# Mutating an antibody Fv against a DUF4157 domain

The target was a DUF4157 domain-containing protein from an Acidobacteriota bacterium, and the binder was an antibody Fv.

Target sequence: MLPQTEFAIRVAGARVRHGFPWWLRPFLFPGVIALTLGRVIYIAPDAADIDRHIRHELVHVRQMSRLGLLRFLWRYMREYLGNRRRGLDSATAYRRISLEEEAFAAEADESV

Starting design: VH: EVQLQQSGAELVKPGASVKLSCTASGFTTTYSFIHWVKQRPEQGLEWIGRILPGLGSTRYDPKFQGKATITADTSSNSAYLQVSSLTSEDTAVYYCARGEYYDDTLAYWGQGTSVTVSS VL: DIQMTQTTSSLSASLGDRVTISCRASQDIFDDLNWYQQKPDGTVKLLIYYANNLQSGVPSRFSGSGSGTDYSLTISNLEQEDVATYFCQQDDDEPWTFGGGTKLEIK

A model of the two together, with the target as the first chain:
Amino acid sequence: MLPQTEFAIRVAGARVRHGFPWWLRPFLFPGVIALTLGRVIYIAPDAADIDRHIRHELVHVRQMSRLGLLRFLWRYMREYLGNRRRGLDSATAYRRISLEEEAFAAEADESV
Amino acid sequence: EVQLQQSGAELVKPGASVKLSCTASGFTTTYSFIHWVKQRPEQGLEWIGRILPGLGSTRYDPKFQGKATITADTSSNSAYLQVSSLTSEDTAVYYCARGEYYDDTLAYWGQGTSVTVSS
Amino acid sequence: DIQMTQTTSSLSASLGDRVTISCRASQDIFDDLNWYQQKPDGTVKLLIYYANNLQSGVPSRFSGSGSGTDYSLTISNLEQEDVATYFCQQDDDEPWTFGGGTKLEIK
Repeated sequence: MLPQTEFAIRVAGARVRHGFPWWLRPFLFPGVIALTLGRVIYIAPDAADIDRHIRHELVHVRQMSRLGLLRFLWRYMREYLGNRRRGLDSATAYRRISLEEEAFAAEADESV
Repeated sequence: EVQLQQSGAELVKPGASVKLSCTASGFTTTYSFIHWVKQRPEQGLEWIGRILPGLGSTRYDPKFQGKATITADTSSNSAYLQVSSLTSEDTAVYYCARGEYYDDTLAYWGQGTSVTVSS
Repeated sequence: DIQMTQTTSSLSASLGDRVTISCRASQDIFDDLNWYQQKPDGTVKLLIYYANNLQSGVPSRFSGSGSGTDYSLTISNLEQEDVATYFCQQDDDEPWTFGGGTKLEIK
């Protein structure tokens, strides 16, 4: 893990855990690499490119901090379902969620 | 400190196009939605649309589709609004504003750019 | 489109008064309601987000309330600097829409 990533985790007040707890597993889609719940970032134990995934999930930490968990989930699902109703396939519907767009933008900027 | 600096007032002819700029300081636009809002004289505010400059991803109010085009340049930390086929109804003050991480609460506003369309 | 209605277009009050500005949405917006202040010089500032959260740097005399379709902005202990137009805005469903504004003046 790069030093700038460790610093960003600390500034965000986040925690990183490797592996998903047993109680979380029924709620996971197949192939999920990373997930944020509040200030906790879960990373799949065999994930490559951890710094990129953590950059993505730190955006969700900040979003949840501002919105609260319930409002975050409501906006997330509302946008996803709206995208599906507009005819987007599941992958595109996911990537066009505004909360995910912000996270993907941060993921792409390796300078942070 | 977070600031959005907009380009100067425009006097333009009907039928022409205008391109307004919004330059950010104190934050990078790469990760922030930049919104554009229109205000005609003695009227309320209308959301035009937004861009996420790092991805180039845009969304518009349907009534501005084809009328307004939002672009950005991350290297100059700027966003742009182009308004085409100008009419008297396009005479307005145009604001850019920054949202937080998916938070359409427009916490930081530019000073506004006055556009006057005169025949 | 969600219509946002501020039925009072202008309002006069005295210094020190308690003023309430109303905003109604055409459908439930689930507290996705923001309040903005536009000063006479055109400067725009966020006051309240998510119906009742005070934005950083905004005086505590501002407060927001409401739910469902009916929302209010309250200014207690009105001051001269509060002369402005106040807009509500929903960010529940695109396009984001604003109320028509309520212009506040001091008697």

All structures and binding changes here were computed, not measured. Numbering is sequential along each chain; H: and L: mark the binder's heavy and light chains, and unprefixed residues are the target's.

The starting Fv sat on a largely helical surface. CDR-H1 and CDR-H2 covered the stretch around Glu101, Glu102 and Ala105, CDR-H3 reached Val59 and Arg66, and light-chain aspartates paired with Arg75 and Arg78. Each step was compared with the baseline, the best design so far.

## Step 1: H:F33H

H:Phe33, in CDR-H1, rested against Ser98 and Glu102. With histidine there, the design was predicted to bind worse. No reliable pose emerged to explain why, and phenylalanine stayed.

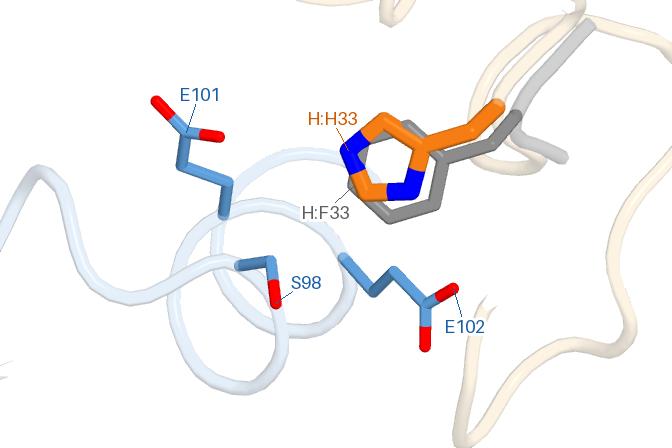
H:F33H near Ser98, Glu101 and Glu102, with the old side chain gray, the new one orange and target residues blue. Only one of the repeated predictions is pictured each time, with dashes for its possible hydrogen bonds; the text counts only contacts that most of the models share.

## Step 2: L:D92E

In CDR-L3, L:Asp92 formed a salt bridge with Arg78. Lengthening it to glutamate left predicted binding about the same. The bridge survived and hydrogen bonds to Trp74 and Arg78 appeared, while H:Leu55 lost Phe104. Either acid seemed adequate, and the baseline stood.

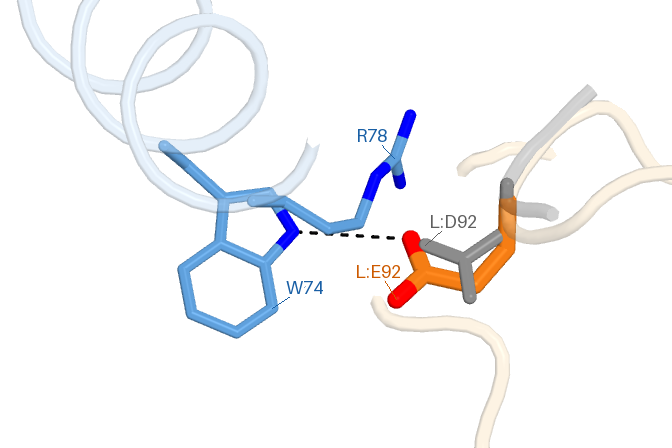
L:D92E beside Trp74 and Arg78.

## Step 3: H:F33Q + H:L55F + H:S57Q

H:Phe33 touched Ser98 and Glu102. In CDR-H2, H:Leu55 lay against Glu101, Phe104 and Ala105, and H:Ser57 hydrogen-bonded to Glu101. The modelled interaction got much weaker. Without a dependable pose, no single mutation could be blamed, and all were dropped.

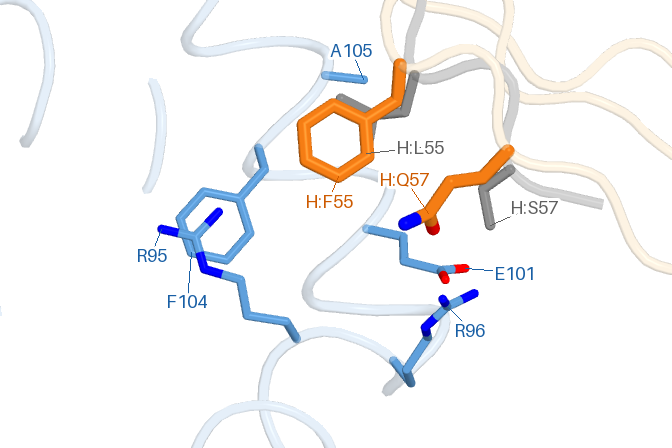
H:L55F and H:S57Q with Arg95, Arg96, Glu101, Phe104 and Ala105.

## Step 4: H:Y101I

H:Tyr101, in CDR-H3, leaned on Val59. The isoleucine variant ranked lower and was set aside. Its placement was uncertain, but a purely nonpolar side chain may suit this spot near Arg62 poorly.

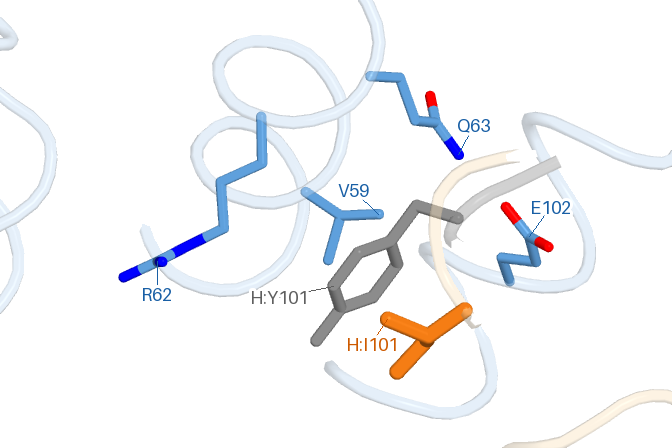
H:Y101I among Val59, Arg62, Gln63 and Glu102.

## Step 5: H:T105D + L:D32E + L:D91W

H:Thr105 in CDR-H3 hydrogen-bonded to Arg66, while L:Asp32 in CDR-L1 and L:Asp91 in CDR-L3 both formed salt bridges with Arg75. Together, the mutations were predicted to weaken binding and were discarded. Trading an Arg75 partner for bulky tryptophan was a plausible cost, though no trustworthy pose confirmed it.

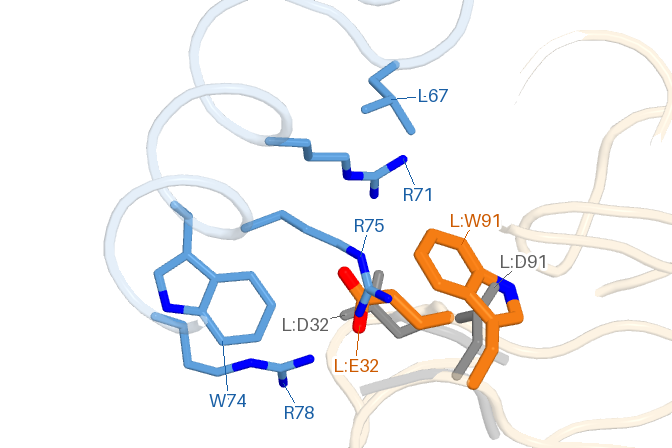
L:D32E and L:D91W with Leu67, Arg71, Trp74, Arg75 and Arg78.

## Step 6: L:F30Y

L:Phe30, in CDR-L1, lay against Trp74. Tyrosine ranked about level with it and was not adopted. The ring still met Trp74, suggesting that either aromatic served. Elsewhere, H:Tyr31 lost Ala106 and its hydrogen bond to Asp109, and H:Leu55 lost Phe104.

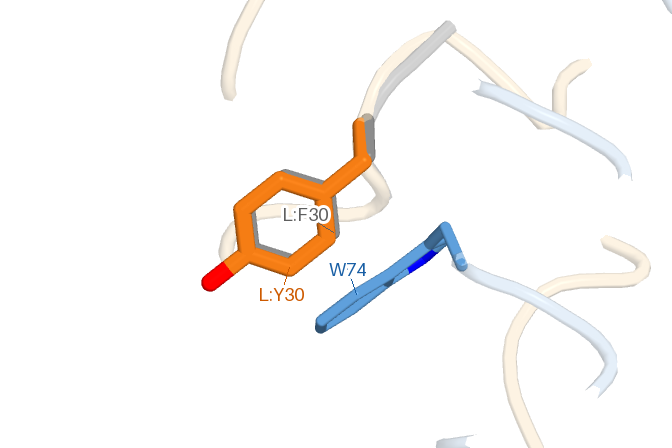
L:F30Y next to Trp74.

## Step 7: H:F33D + L:Y50I + L:D92E

H:Phe33 contacted Ser98 and Glu102, L:Tyr50 in CDR-L2 touched Leu67, Arg71 and Arg75, and L:Asp92 paired with Arg78. This variant was expected to be a weaker binder and was dropped; its pose was unresolved. Since L:D92E alone had been neutral, suspicion fell on placing an acid near Glu102 or removing the tyrosine ring.

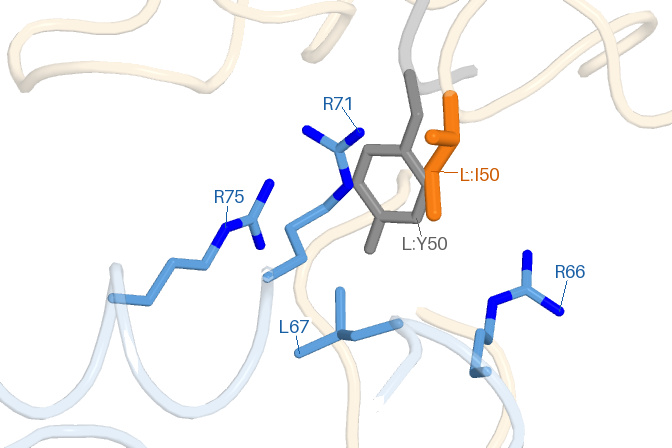
L:Y50I with Arg66, Leu67, Arg71 and Arg75.

## Step 8: H:F33N + H:Y101R + H:Y102T

These mutations replaced H:Phe33 against Ser98 and Glu102, H:Tyr101 against Val59, and H:Tyr102, whose backbone hydrogen-bonded to Glu102. The design ranked lower, leaving the baseline unchanged. No clear pose was found, though losing aromatic surface or bringing positive charge near Arg62 could have hurt.

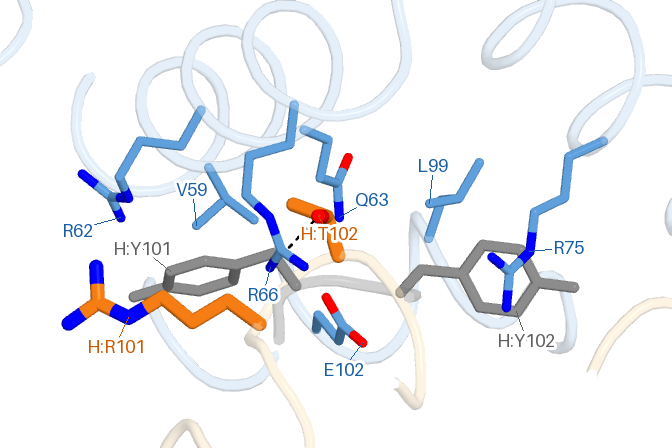
H:Y101R and H:Y102T amid Val59, Arg62, Gln63, Arg66, Arg75, Leu99 and Glu102.

## Step 9: H:S32R + H:F33H + H:S57Y

H:Ser32 in CDR-H1 had no lasting target contact, H:Phe33 touched Ser98 and Glu102, and H:Ser57 hydrogen-bonded to Glu101. The combination was predicted to bind better and became the baseline.

H:His33 kept the ring's contacts and added hydrogen bonds to Glu101 and Glu102, while H:Arg32 grazed Glu102. H:Tyr57 lay along Arg96 and Glu101 and hydrogen-bonded to Arg95. Elsewhere, L:Gln55 gained a hydrogen bond to Arg66, and H:Tyr31 lost several contacts. Donors and positive charge plausibly suited the glutamates, but histidine alone had ranked lower, so the credit belonged to the set.

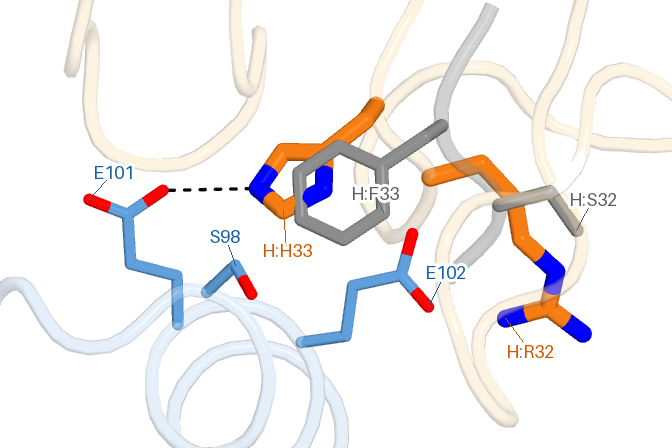
H:S32R and H:F33H with Ser98, Glu101 and Glu102.

## Step 10: H:Y101D

In the new baseline, H:Tyr101 rested against Arg62. With aspartate, the modelled interaction got stronger, and the mutation was carried forward. H:Asp101 kept that contact and added a salt bridge to Arg62, so complementary charge probably mattered more here than bulk.

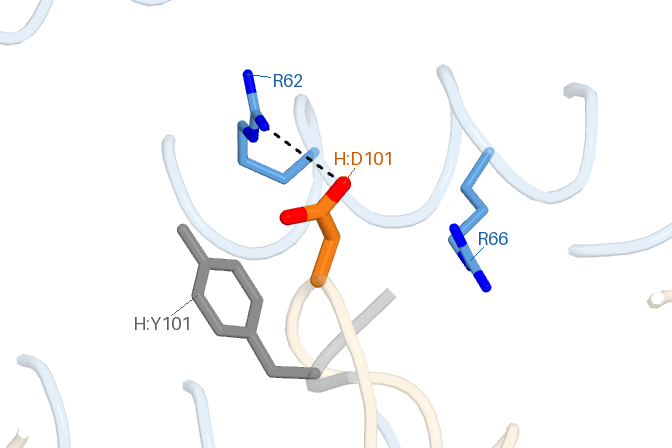
H:Y101D with Arg62 and Arg66, the old binder overlaid on the new pose.

## Step 11: L:Y49F

The framework residue L:Tyr49 lay against Arg66. Removing its hydroxyl made little difference to predicted binding. Phenylalanine made the same contact, suggesting the ring sufficed, and the baseline kept tyrosine.

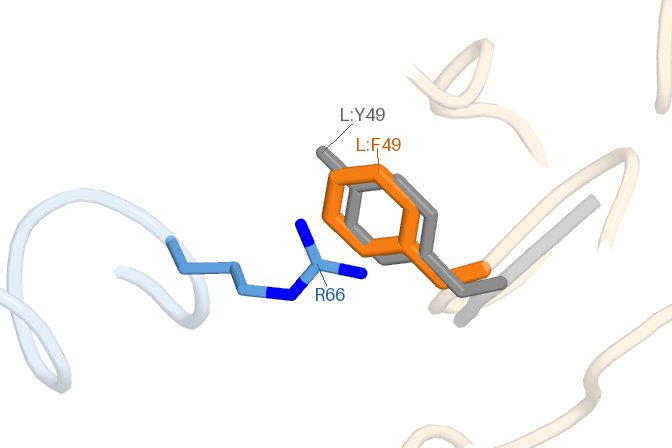
L:Y49F beside Arg66.

## Step 12: H:G99D

H:Gly99, at the base of CDR-H3, made no consistent target contact. Aspartate was predicted to weaken binding sharply and was not kept. It sat near the like-charged Glu102, and the salt bridge H:Arg32 had by then formed with Glu102 disappeared, as did the H:Tyr102 backbone bond to Gln63. In this background, those disruptions apparently outweighed gains at H:Tyr31 and H:His33.

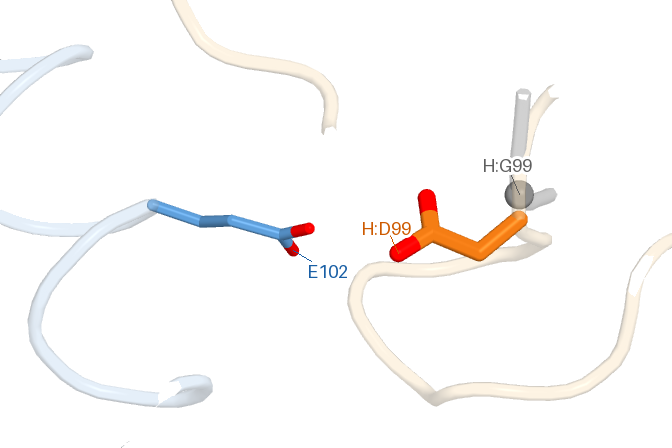
H:G99D near Glu102.

## Step 13: H:H33F + H:Y57S + H:D101Y

These reversions replaced H:His33, bonded to Glu101 and Glu102; H:Tyr57, against Arg96 and Glu101; and H:Asp101, paired with Arg62. The variant ranked far lower and was discarded. H:Ser57 hydrogen-bonded to Arg96 and Glu101, but H:Phe33 lacked histidine's polar bonds and H:Tyr101 offered Arg62 a hydrogen bond in place of a salt bridge. H:Arg32 also lost its bridge to Glu102, so it evidently could not sustain the gains alone.

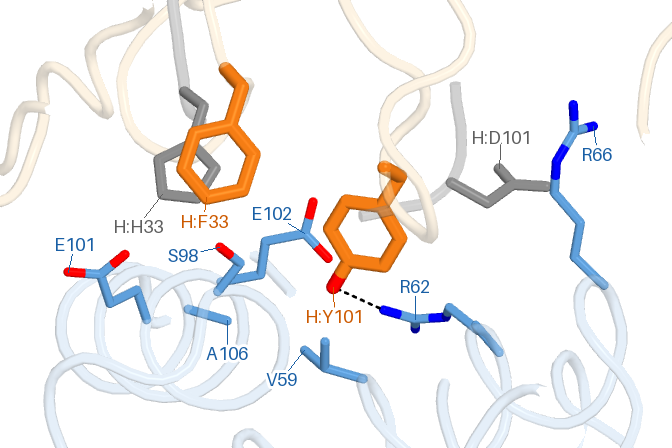
H:H33F and H:D101Y with Val59, Arg62, Arg66, Ser98, Glu101, Glu102 and Ala106.

## Step 14: H:T29I + H:G99D + H:D103T

Neither H:Thr29 in CDR-H1 nor H:Gly99 held a steady target contact, while H:Asp103 in CDR-H3 formed a salt bridge with Arg66. The result was expected to be a stronger binder and became the baseline.

H:Thr103 nestled against Gln63, Arg66 and Leu67, hydrogen-bonding to Arg66 and, through the backbone, Arg75. H:Asp101 now bridged to Arg66 too. H:Ile29 made no steady contact, and H:Asp99 still sat near Glu102. A better-seated loop may have offset that repulsion, though no mutation could be credited individually.

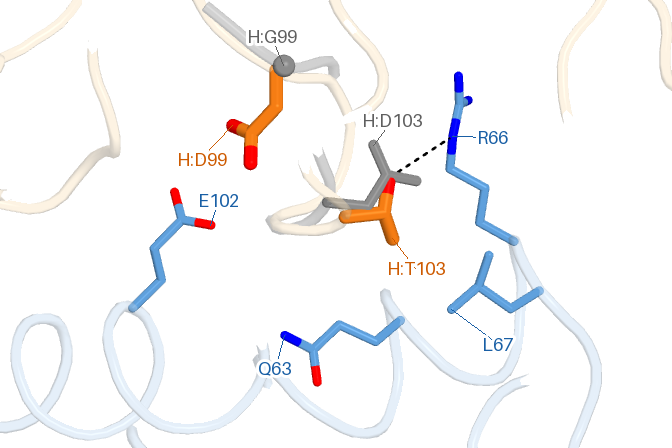
H:G99D and H:D103T with Gln63, Arg66, Leu67 and Glu102.

## Step 15: H:R50L + H:D101N + L:Y50K

H:Arg50 in CDR-H2 paired with Glu101, H:Asp101 paired with Arg62 and Arg66, and L:Tyr50 touched Arg71. The design was predicted to bind much worse and was dropped. Its pose was unreliable, but removing those charge pairs and placing lysine among arginines could each have contributed.

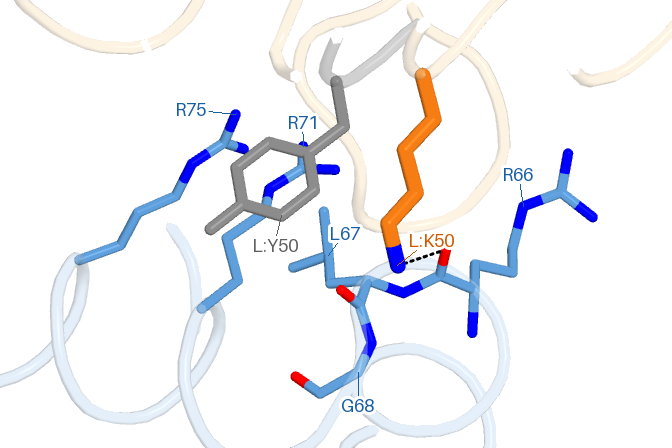
L:Y50K with Arg66, Leu67, Gly68, Arg71 and Arg75.

## Step 16: H:D101P

H:Asp101 held salt bridges to Arg62 and Arg66. With proline, the modelled interaction got far weaker, so aspartate stayed. The pose shifted: H:Pro101 only brushed Glu102, and H:Arg32 and H:His33 lost contacts. New bonds from H:Tyr102 and H:Asp104 apparently could not make up for the missing charge and a more constrained backbone.

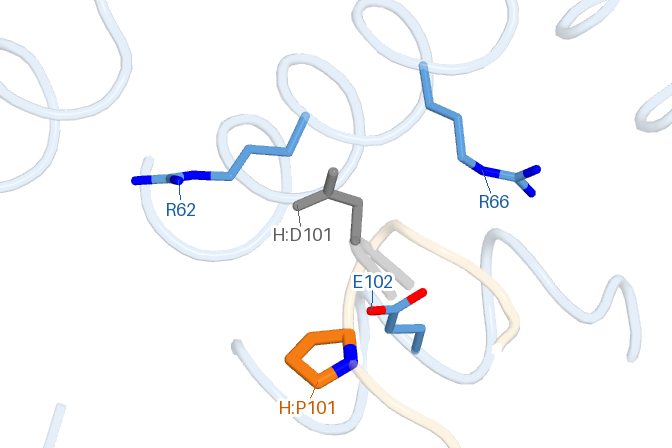
H:D101P with Arg62, Arg66 and Glu102.

## The final design

The best design came from step 14 and carried H:T29I + H:S32R + H:F33H + H:S57Y + H:G99D + H:Y101D + H:D103T, with the light chain unchanged. It ranked far higher than the start, and its interface was predicted with confidence.

Final sequence: VH: EVQLQQSGAELVKPGASVKLSCTASGFTITYRHIHWVKQRPEQGLEWIGRILPGLGYTRYDPKFQGKATITADTSSNSAYLQVSSLTSEDTAVYYCARDEDYTDTLAYWGQGTSVTVSS VL: DIQMTQTTSSLSASLGDRVTISCRASQDIFDDLNWYQQKPDGTVKLLIYYANNLQSGVPSRFSGSGSGTDYSLTISNLEQEDVATYFCQQDDDEPWTFGGGTKLEIK

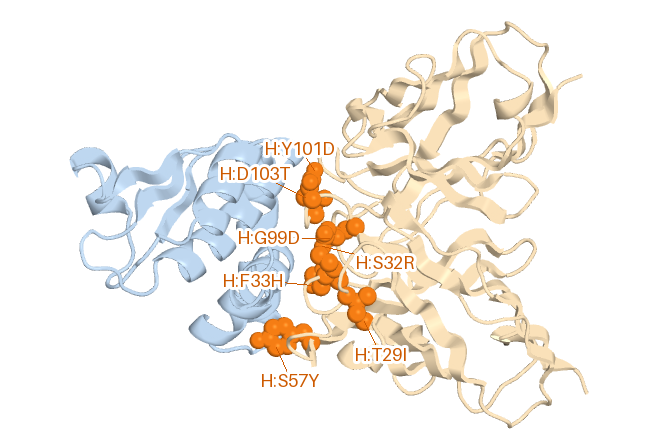
The final complex, with the target pale blue, the binder pale orange and side chains differing from the start as orange spheres.

## What this target wants

The predictions favored matching each charged patch. Facing Arg62 and Arg66, H:Asp101 had the clearest individual support, with small, polar H:Thr103 favored as part of a set. Around Glu101 and Glu102, they favored positive charge and hydrogen-bond donors from H:Arg32, H:His33 and H:Arg50, alongside H:Tyr57 against Arg96.

The best model also kept acids at L:Asp31, L:Asp32, L:Asp91 and L:Asp92 facing Arg71, Arg75 and Arg78, and nonpolar contacts from H:Tyr31, H:Leu52 and H:Leu55 around Ala105. Either tyrosine or phenylalanine served at light-chain positions 30 and 49, and either acid at 92.

The predictions disfavored isoleucine or proline at heavy-chain position 101, and combinations that stripped charge partners, removed L:Tyr50 or put positive residues among the target's arginines. H:F33H and H:G99D were unfavorable alone and ranked higher only with their accompanying mutations.